What a Peroxiredoxin Asks of a Minibinder

The target is a thioredoxin-dependent peroxiredoxin from Flavobacteriales, and the binder is a helical protein of 67 residues. All structures and binding effects described here come from computation, not from laboratory measurement.

Target sequence: MDILAKSIAQFNEVLASQIPAETLQAFQKSAQDLEEKQTGSKSLKIGERFPDFQLSNFDGQMHSLKDLLKNKLVIAFLRGSWCPYCNMEIQALQNELHQFKAKDVNLIVITPQPSNINSEWQQQQNAEFEILSDKGNLLAKKLGIDIELQEFVIPHYKAMGIDLLQINQTQQYSLPIPAVYVLDSHATITYKFMNPDYMKRVNIEELLNQL

Starting design: RRYRELLKFFTKEEIALILEFFEEHKDKESISEDEVDELFERIKKVSGLSHLYKAVLRKAVELFLEE

Computed backbone of the complex, before any changes:
Amino acid sequence: MDILAKSIAQFNEVLASQIPAETLQAFQKSAQDLEEKQTGSKSLKIGERFPDFQLSNFDGQMHSLKDLLKNKLVIAFLRGSWCPYCNMEIQALQNELHQFKAKDVNLIVITPQPSNINSEWQQQQNAEFEILSDKGNLLAKKLGIDIELQEFVIPHYKAMGIDLLQINQTQQYSLPIPAVYVLDSHATITYKFMNPDYMKRVNIEELLNQL
Amino acid sequence: RRYRELLKFFTKEEIALILEFFEEHKDKESISEDEVDELFERIKKVSGLSHLYKAVLRKAVELFLEE
């Protein structure tokens, strides 16, 4: 079991002991329902070209796919700073960032959060990679890796202090399925991890072997 | 110590606040939910953590008191 998976398992054990059972069950059913429906199974595949994009960070700097490509580009789609699994993933990526740099591989993160929230998150995590804002979750929708949060789980998110409409400044409970793409210098997808169960994340050792 | 394994879920700045809180409460036999809530609010001012991280904080407090 890789280091990220071990951290997630430990966190889930703590969570099960500390939150109401009905809330835990709602979170589990939410993930299980999406997984059983094979959500995202028709999303962009290995061998396809990643679509062009221009996304901003804090202060309005625009980052285009073209400018981000180096030898390779790794793109992680994450849900947001409110998500503990996303925080653990960012830390795992940061811990291995020297291996990306050694191979001239760029790393970015994309979330539907506003640029200012992403910037604060980058600073809090001491992340040395850009976290870009996909307003409206529009790029994720284009890729086919989006979900609409189920109505039954929304009250449980709010009970945990997570108001997605407020956080993402939107009228929809749209979130990306956590995913990791590796692109070559021609923007062709050479590796993809995606799992509609947001508690499951990329295997870090497997990802490092794709650089 | 066992609670220290849970500190990995927090940033360096958040850990400093948690350890300061533990030092202030080292001679107590119990810590109230209000005291945990107050610590969590201090941490949120630094980082904006969700209530899911409060679950980790509660567990860390439990383990601290067992020691």

The starting design meets the target with two helices and a loop. Its first helix lies against the target's Gln10, Phe11 and Met88, and the loop before its fourth helix reaches the target's Trp82 and Ile162. The fourth helix runs from the target's Met160, Pro84 and Asn87 to its Phe11, Val14 and Gln18.

Each variant is built on, and compared with, the best design so far, called the working design. Mutated residues always belong to the binder, and the partners they contact belong to the target.

(1) We begin with aspartate in place of Tyr53 and tyrosine in place of Lys59. Tyr53 rests on Pro84 and hydrogen-bonds to Asn87, while Lys59 lies against Val14 and Gln18. Applied to this binder, the pair is predicted to be highly detrimental to binding. No reliable pose emerges. Putting a charge beside Pro84 may be costly, but the two mutations cannot be separated.

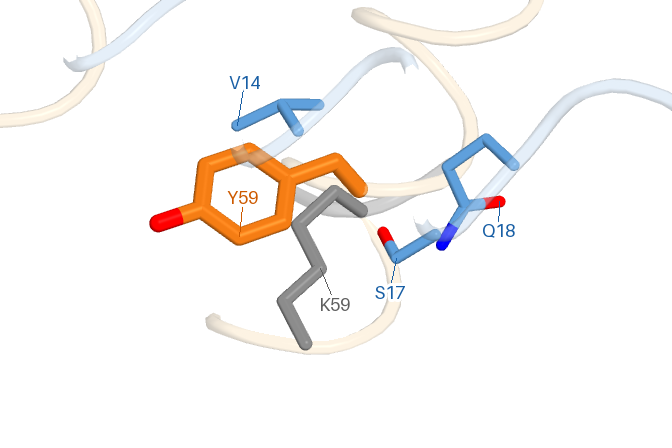
Tyrosine in place of Lys59 near Val14, Ser17 and Gln18, overlaid on the earlier pose, with the old side chain gray, the new one orange and target residues blue. Only one of the repeated predictions is pictured each time, with dashes for its possible hydrogen bonds; some don't hold up in repeat predictions, and the text doesn't count them.

(2) This variant has aspartate in place of Val56, which packs against Phe11. With this mutation, affinity will probably decrease sharply. The binder finds no convincing placement, likely because an aromatic face cannot compensate a carboxylate for the water it loses.

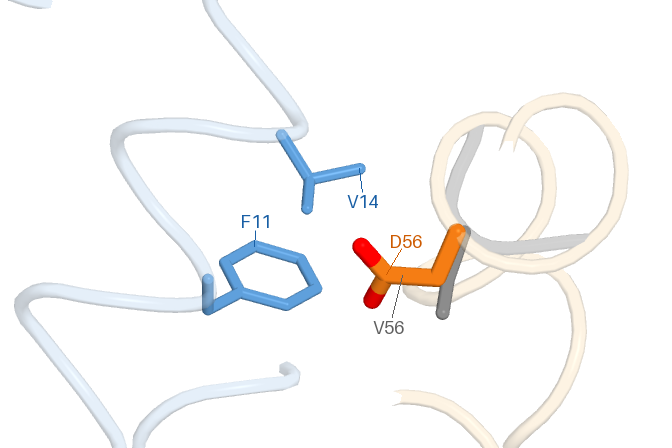
Aspartate in place of Val56 near Phe11 and Val14, overlaid on the earlier pose.

(3) Next come leucine in place of His51 and histidine in place of Tyr53. His51 touches Met160 and Gly161 and shares a main-chain hydrogen bond with Met160; Tyr53 engages Pro84 and Asn87. Predicted affinity falls steeply. Leu51 keeps the old contacts, and His53 still meets Pro84 but makes no bond to Asn87. That missing bond may contribute, though either mutation could be responsible.

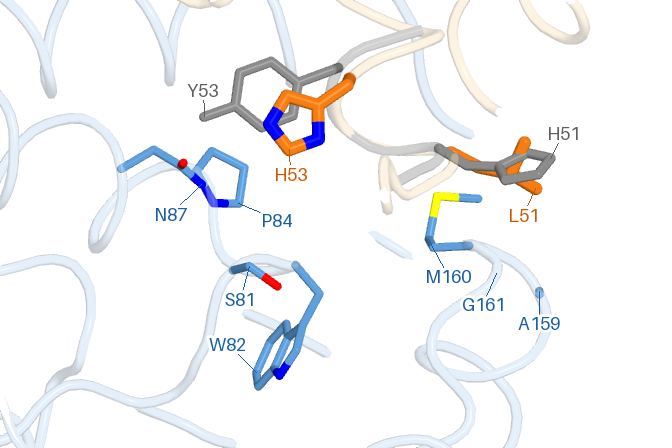
Leucine in place of His51 and histidine in place of Tyr53, with Pro84, Asn87, Met160 and Gly161.

(4) Consider leucine in place of Glu5, which only grazes Gln10. The mutation is predicted to be very harmful to binding. Leu5 brushes Gln10 and Val14. Elsewhere the binder's Lys8 and Leu52 gain packing, while its Tyr53 loses the bond to Asn87. The local contacts do not explain so large an effect.

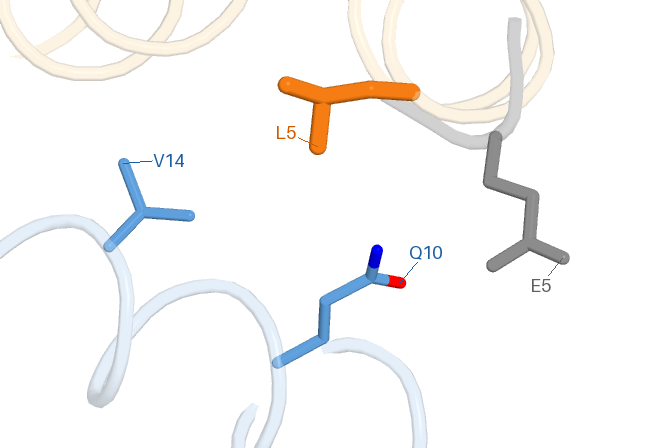
Leucine in place of Glu5, beside Gln10 and Val14.

(5) Here we have isoleucine in place of Ser50 and aspartate in place of Glu62. Ser50 hydrogen-bonds to the Trp82 backbone and touches Ile162; Glu62 hydrogen-bonds to Gln18. Affinity will probably drop a long way. Ile50 lies against Trp82 and Ile162 but has no hydroxyl, and the shorter Asp62 hardly reaches Gln18. Both hydrogen bonds vanish, and either loss may matter.

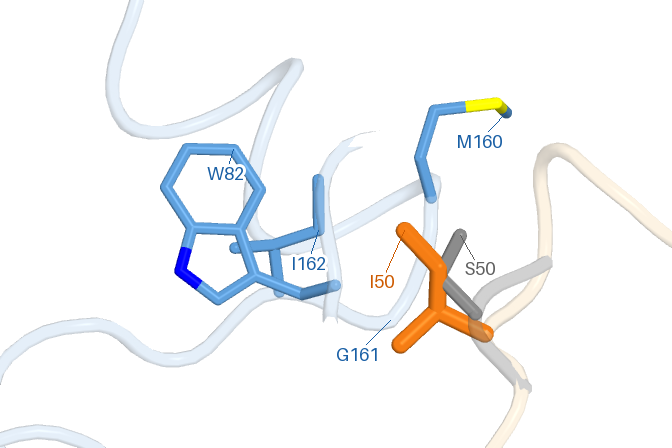
Isoleucine in place of Ser50, with Trp82, Met160, Gly161 and Ile162.

(6) Now take leucine in place of Phe9 and lysine in place of Leu52. Phe9 contacts Gln10, Phe11 and Met88, and Leu52 sits on Pro84 and Met160. With both mutations, modelled affinity falls heavily. The complex has no dependable pose. Removing an aromatic ring and bringing a charge to a nonpolar patch are both plausible causes.

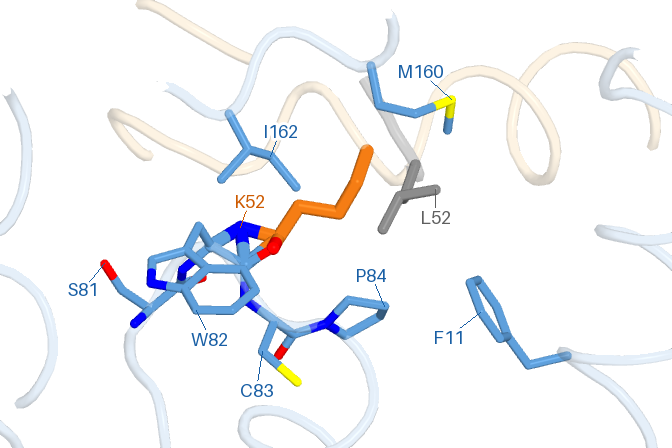
Lysine in place of Leu52, with Phe11, Trp82, Pro84, Met160 and Ile162.

(7) This variant carries isoleucine in place of His51, the neighbor of Met160 and Gly161, and methionine in place of Tyr53, the partner of Pro84 and Asn87. The combination is predicted to be detrimental to binding. Both new side chains keep the packing, but the hydrogen bonds to Met160 and Asn87 disappear. Nonpolar contact alone seems a poor substitute.

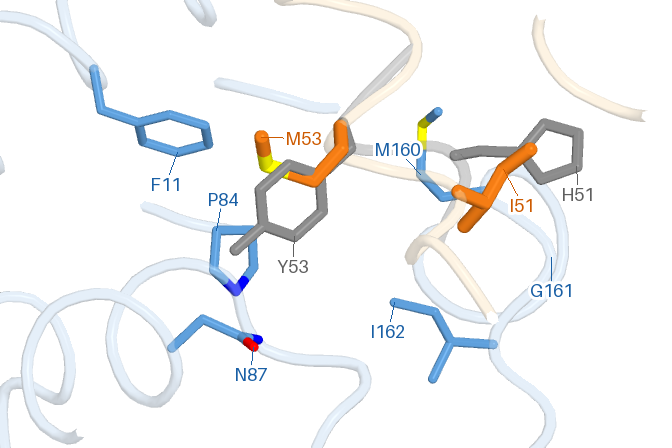
Isoleucine in place of His51 and methionine in place of Tyr53, with Pro84, Asn87, Met160 and Gly161.

(8) Position 51 now changes alone, with tryptophan in place of His51, which engages Met160 and Gly161. Affinity will probably decrease. Trp51 touches Met160 but loses the main-chain bond and the contact with Gly161. The larger ring may hold the two backbones apart.

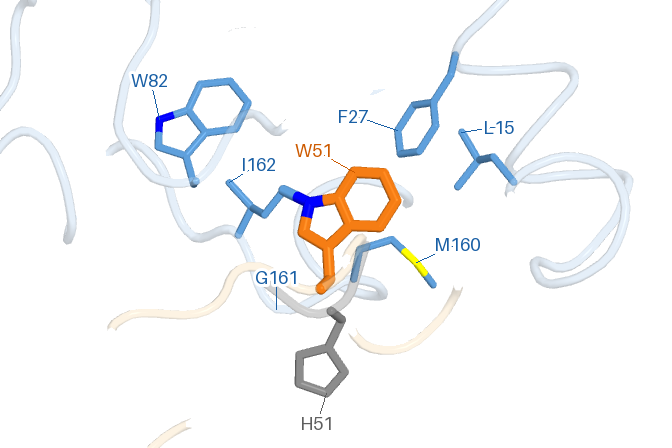
Tryptophan in place of His51, with Trp82, Met160, Gly161 and Ile162.

(9) We turn to asparagine in place of Gly48, a loop residue with no lasting target contact. With this mutation, predicted affinity rises. Asn48 only skims Ser81 and Gln124, so contacts explain little; it may steady the loop, since asparagine tolerates many of the backbone angles glycine adopts. This variant becomes the working design.

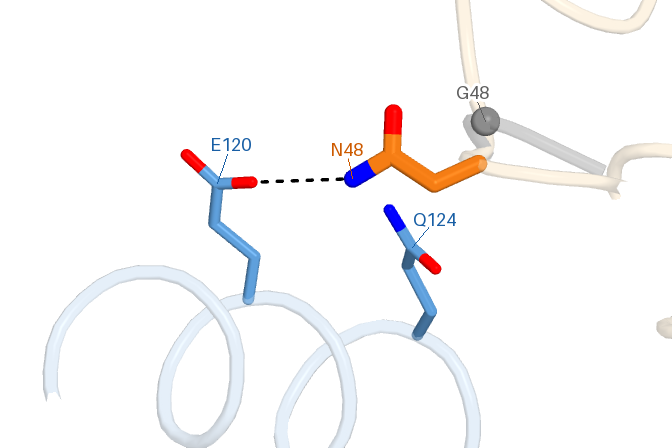
Asparagine in place of Gly48, near Glu120 and Gln124.

(10) Next are isoleucine in place of Val46 and glutamine in place of Leu52. Val46 grazes Gln124, and Leu52 now packs against Leu15, Pro84 and Met160. The pair is predicted to be beneficial for binding. The Ile46 backbone hydrogen-bonds to Gln124, while Gln52 keeps the leucine's partners and adds Phe11. The binder's Ser50 gains a main-chain bond with Trp82, and its His51 gains contact with Gly161. The loop appears better seated, though neither mutation can be credited alone. Both join Asn48 in the working design.

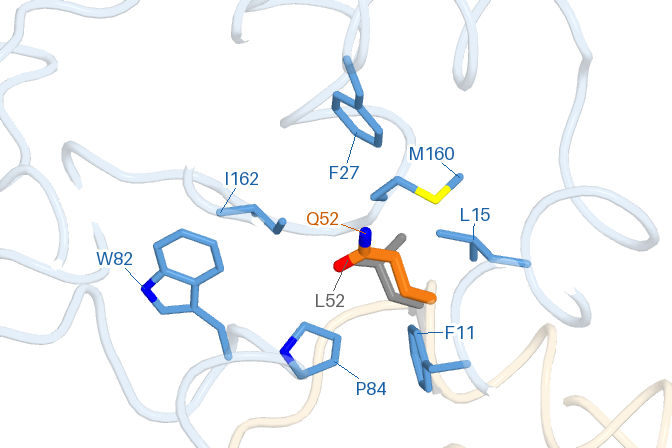
Glutamine in place of Leu52, with Phe11, Leu15, Pro84 and Met160.

(11) This variant has tryptophan in place of Val56, the contact for Phe11. Affinity will probably decrease greatly. No trustworthy pose is found. Taken with the aspartate result, this suggests a tight site suited to a small nonpolar side chain.

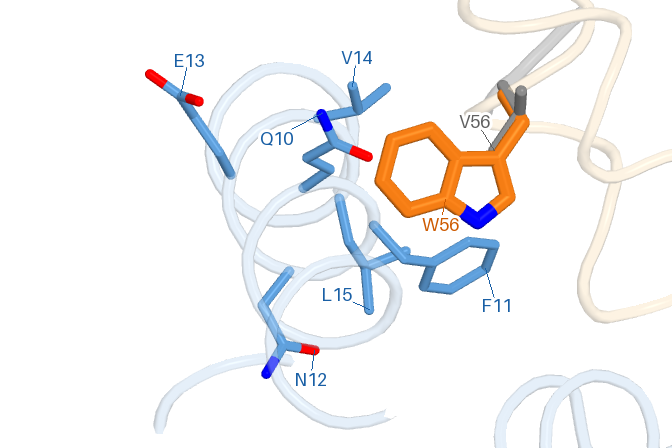
Tryptophan in place of Val56 near Phe11, Val14 and Leu15, overlaid on the earlier pose.

(12) Consider glutamate in place of Ser50, which bonds to the Trp82 backbone through both hydroxyl and main chain, and touches Trp82 and Ile162. Computed affinity falls sharply. Glu50 keeps the packing but neither bond, and the binder's Ile46 loses its bond to Gln124. A long, charged side chain probably unseats the loop.

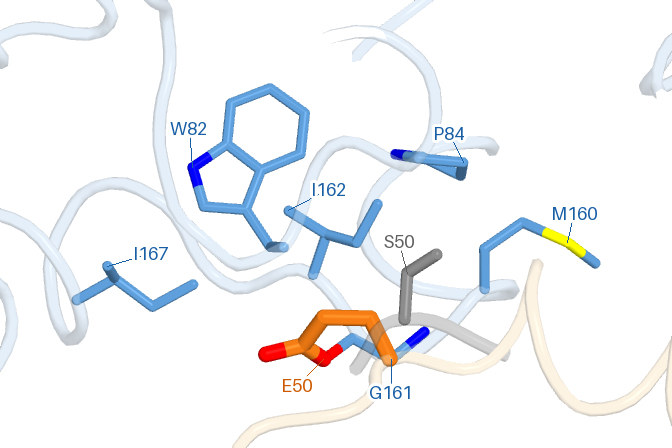
Glutamate in place of Ser50, with Trp82, Pro84 and Ile162.

(13) Here we have valine in place of Leu49 and phenylalanine in place of Gln52. Leu49 lightly touches Ser81, Trp82 and Asn87; Gln52 contacts Phe11, Leu15, Pro84 and Met160. Together the mutations are predicted to be unfavorable for binding. Val49 makes no lasting contact, and Phe52 gives up Phe11 for Phe27 and Ile162. The binder's main-chain bonds to Gln124 and Trp82 are lost, which may outweigh the added packing.

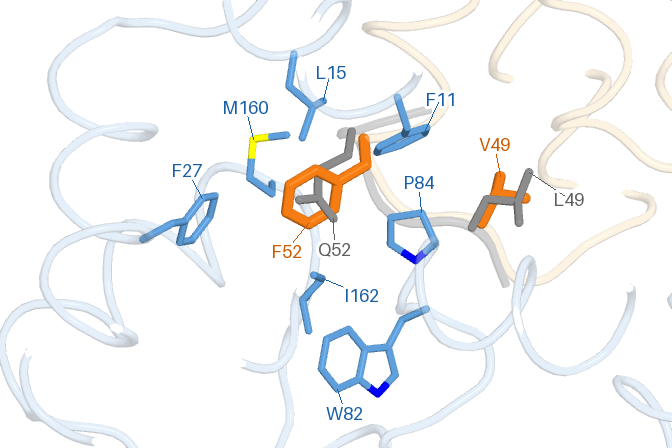
Phenylalanine in place of Gln52 and valine in place of Leu49, with Phe11, Phe27, Trp82 and Ile162.

(14) Now take alanine in place of Ser50, which is bonded to the Trp82 backbone and touches Ile162. Affinity will probably decrease steeply. Ala50 merely rests on Trp82, with both hydrogen bonds gone, and the binder's His51 loses its bond to Met160. Alanine is essentially serine without the hydroxyl, so that group likely anchors the loop, consistent with the isoleucine and glutamate variants.

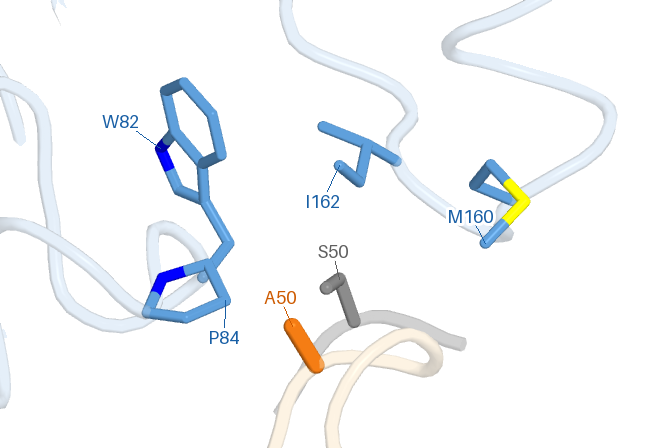
Alanine in place of Ser50, with Trp82, Pro84, Met160 and Ile162.

(15) This variant has lysine in place of Phe9, whose ring now lies among Ser7, Gln10, Phe11 and Met88. With it, predicted affinity falls drastically. The binder cannot be placed with confidence. A flexible, charged chain is presumably a poor match for Phe11 and Met88.

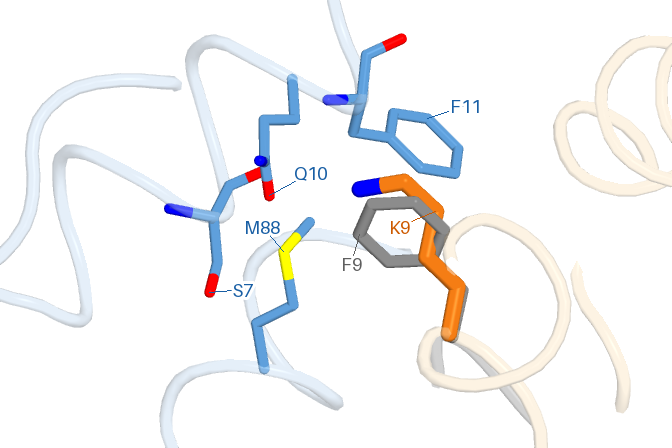
Lysine in place of Phe9 near Ser7, Gln10, Phe11 and Met88, overlaid on the earlier pose.

(16) Next come leucine in place of Phe9 and tryptophan in place of Asn48. Phe9 fills the site by Phe11 and Met88, while Asn48 skims Ser81, Trp82, Ile117, Glu120 and Gln124. The pair is predicted to be highly detrimental to binding. No reliable pose results. Both variants with Leu9 fare this way, hinting that the ring matters, but each has a second mutation, and Trp48 could crowd the loop.

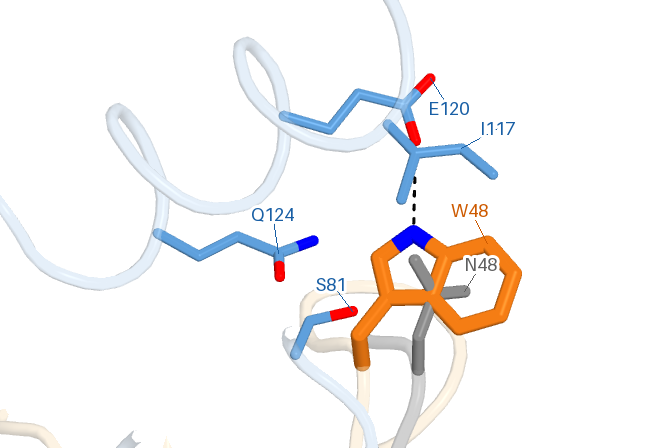
Tryptophan in place of Asn48, with Ser81, Ile117, Glu120 and Gln124.

(17) Consider alanine in place of Lys8 and aspartate in place of Glu62. The old residues hydrogen-bond to Gln10 and Gln18, respectively. Affinity will probably decrease. Neither replacement keeps a steady contact, suggesting that at least one of these glutamines needs a long polar partner.

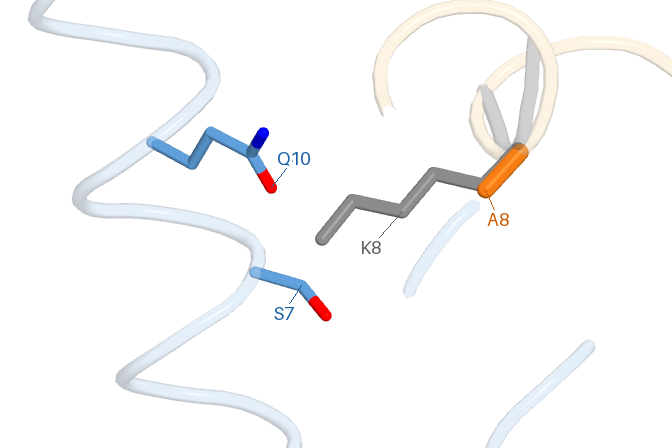
Alanine in place of Lys8, near Ser7 and Gln10.

(18) This variant has phenylalanine in place of Leu6, which now only grazes Val14, and tyrosine in place of Phe9, the partner of Ser7, Gln10, Phe11 and Met88. Predicted affinity stays about where it was. Phe6 packs against Gln10 and Val14. Tyr9 still contacts Phe11 and Met88, and hydrogen-bonds to Gln10 and the backbones of Ser7 and Phe11. The cost of taking these polar groups out of water may offset the new bonds. Neither mutation is carried forward.

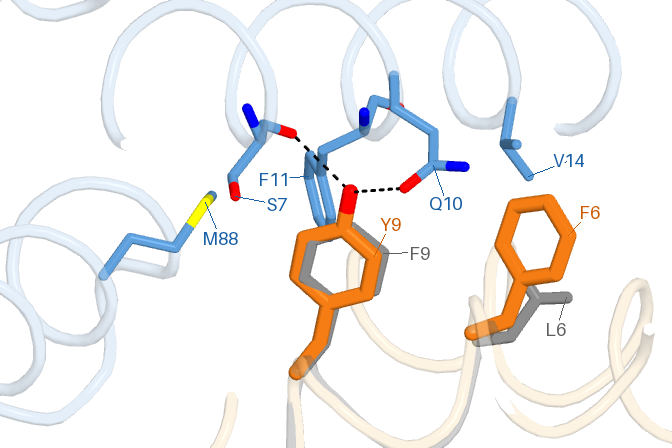
Tyrosine in place of Phe9 and phenylalanine in place of Leu6, with Ser7, Gln10, Phe11, Val14 and Met88.

The best design overall is variant 10, with isoleucine in place of Val46, asparagine in place of Gly48 and glutamine in place of Leu52. It is predicted to bind better than the starting design, and its modelled interface is confident.

Final design: RRYRELLKFFTKEEIALILEFFEEHKDKESISEDEVDELFERIKKISNLSHQYKAVLRKAVELFLEE

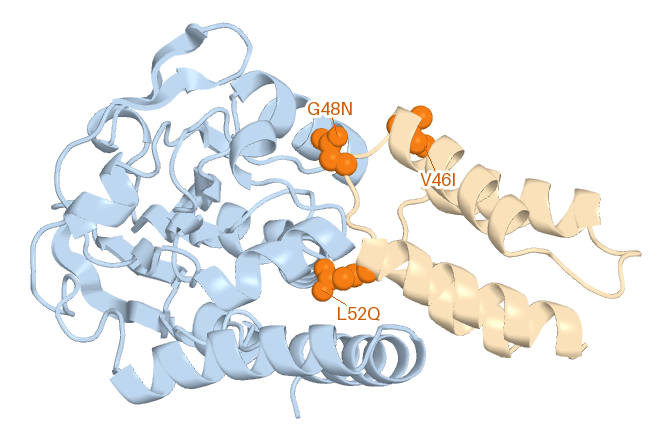
The final complex, with the target pale blue, the binder pale orange and side chains that differ from the start as orange spheres.

The predictions favor an aromatic ring at binder position 9 and a small nonpolar side chain at 56, both against the target's Phe11. They favor serine at 50, bonded to the target's Trp82 backbone, with histidine at 51 beside its Met160 and tyrosine at 53 reaching its Asn87, although position 53 never changes alone. Around this core, they favor asparagine at 48 and the pairing of isoleucine at 46 with uncharged glutamine at 52. Long polar residues at 8 and 62 appear to suit the target's Gln10 and Gln18.

The predictions argue against charge at binder positions 9, 50 and 56, tryptophan at 51 or 56, and leucine at 5. They also discourage trading the hydrogen bonds in and around the loop for extra nonpolar bulk.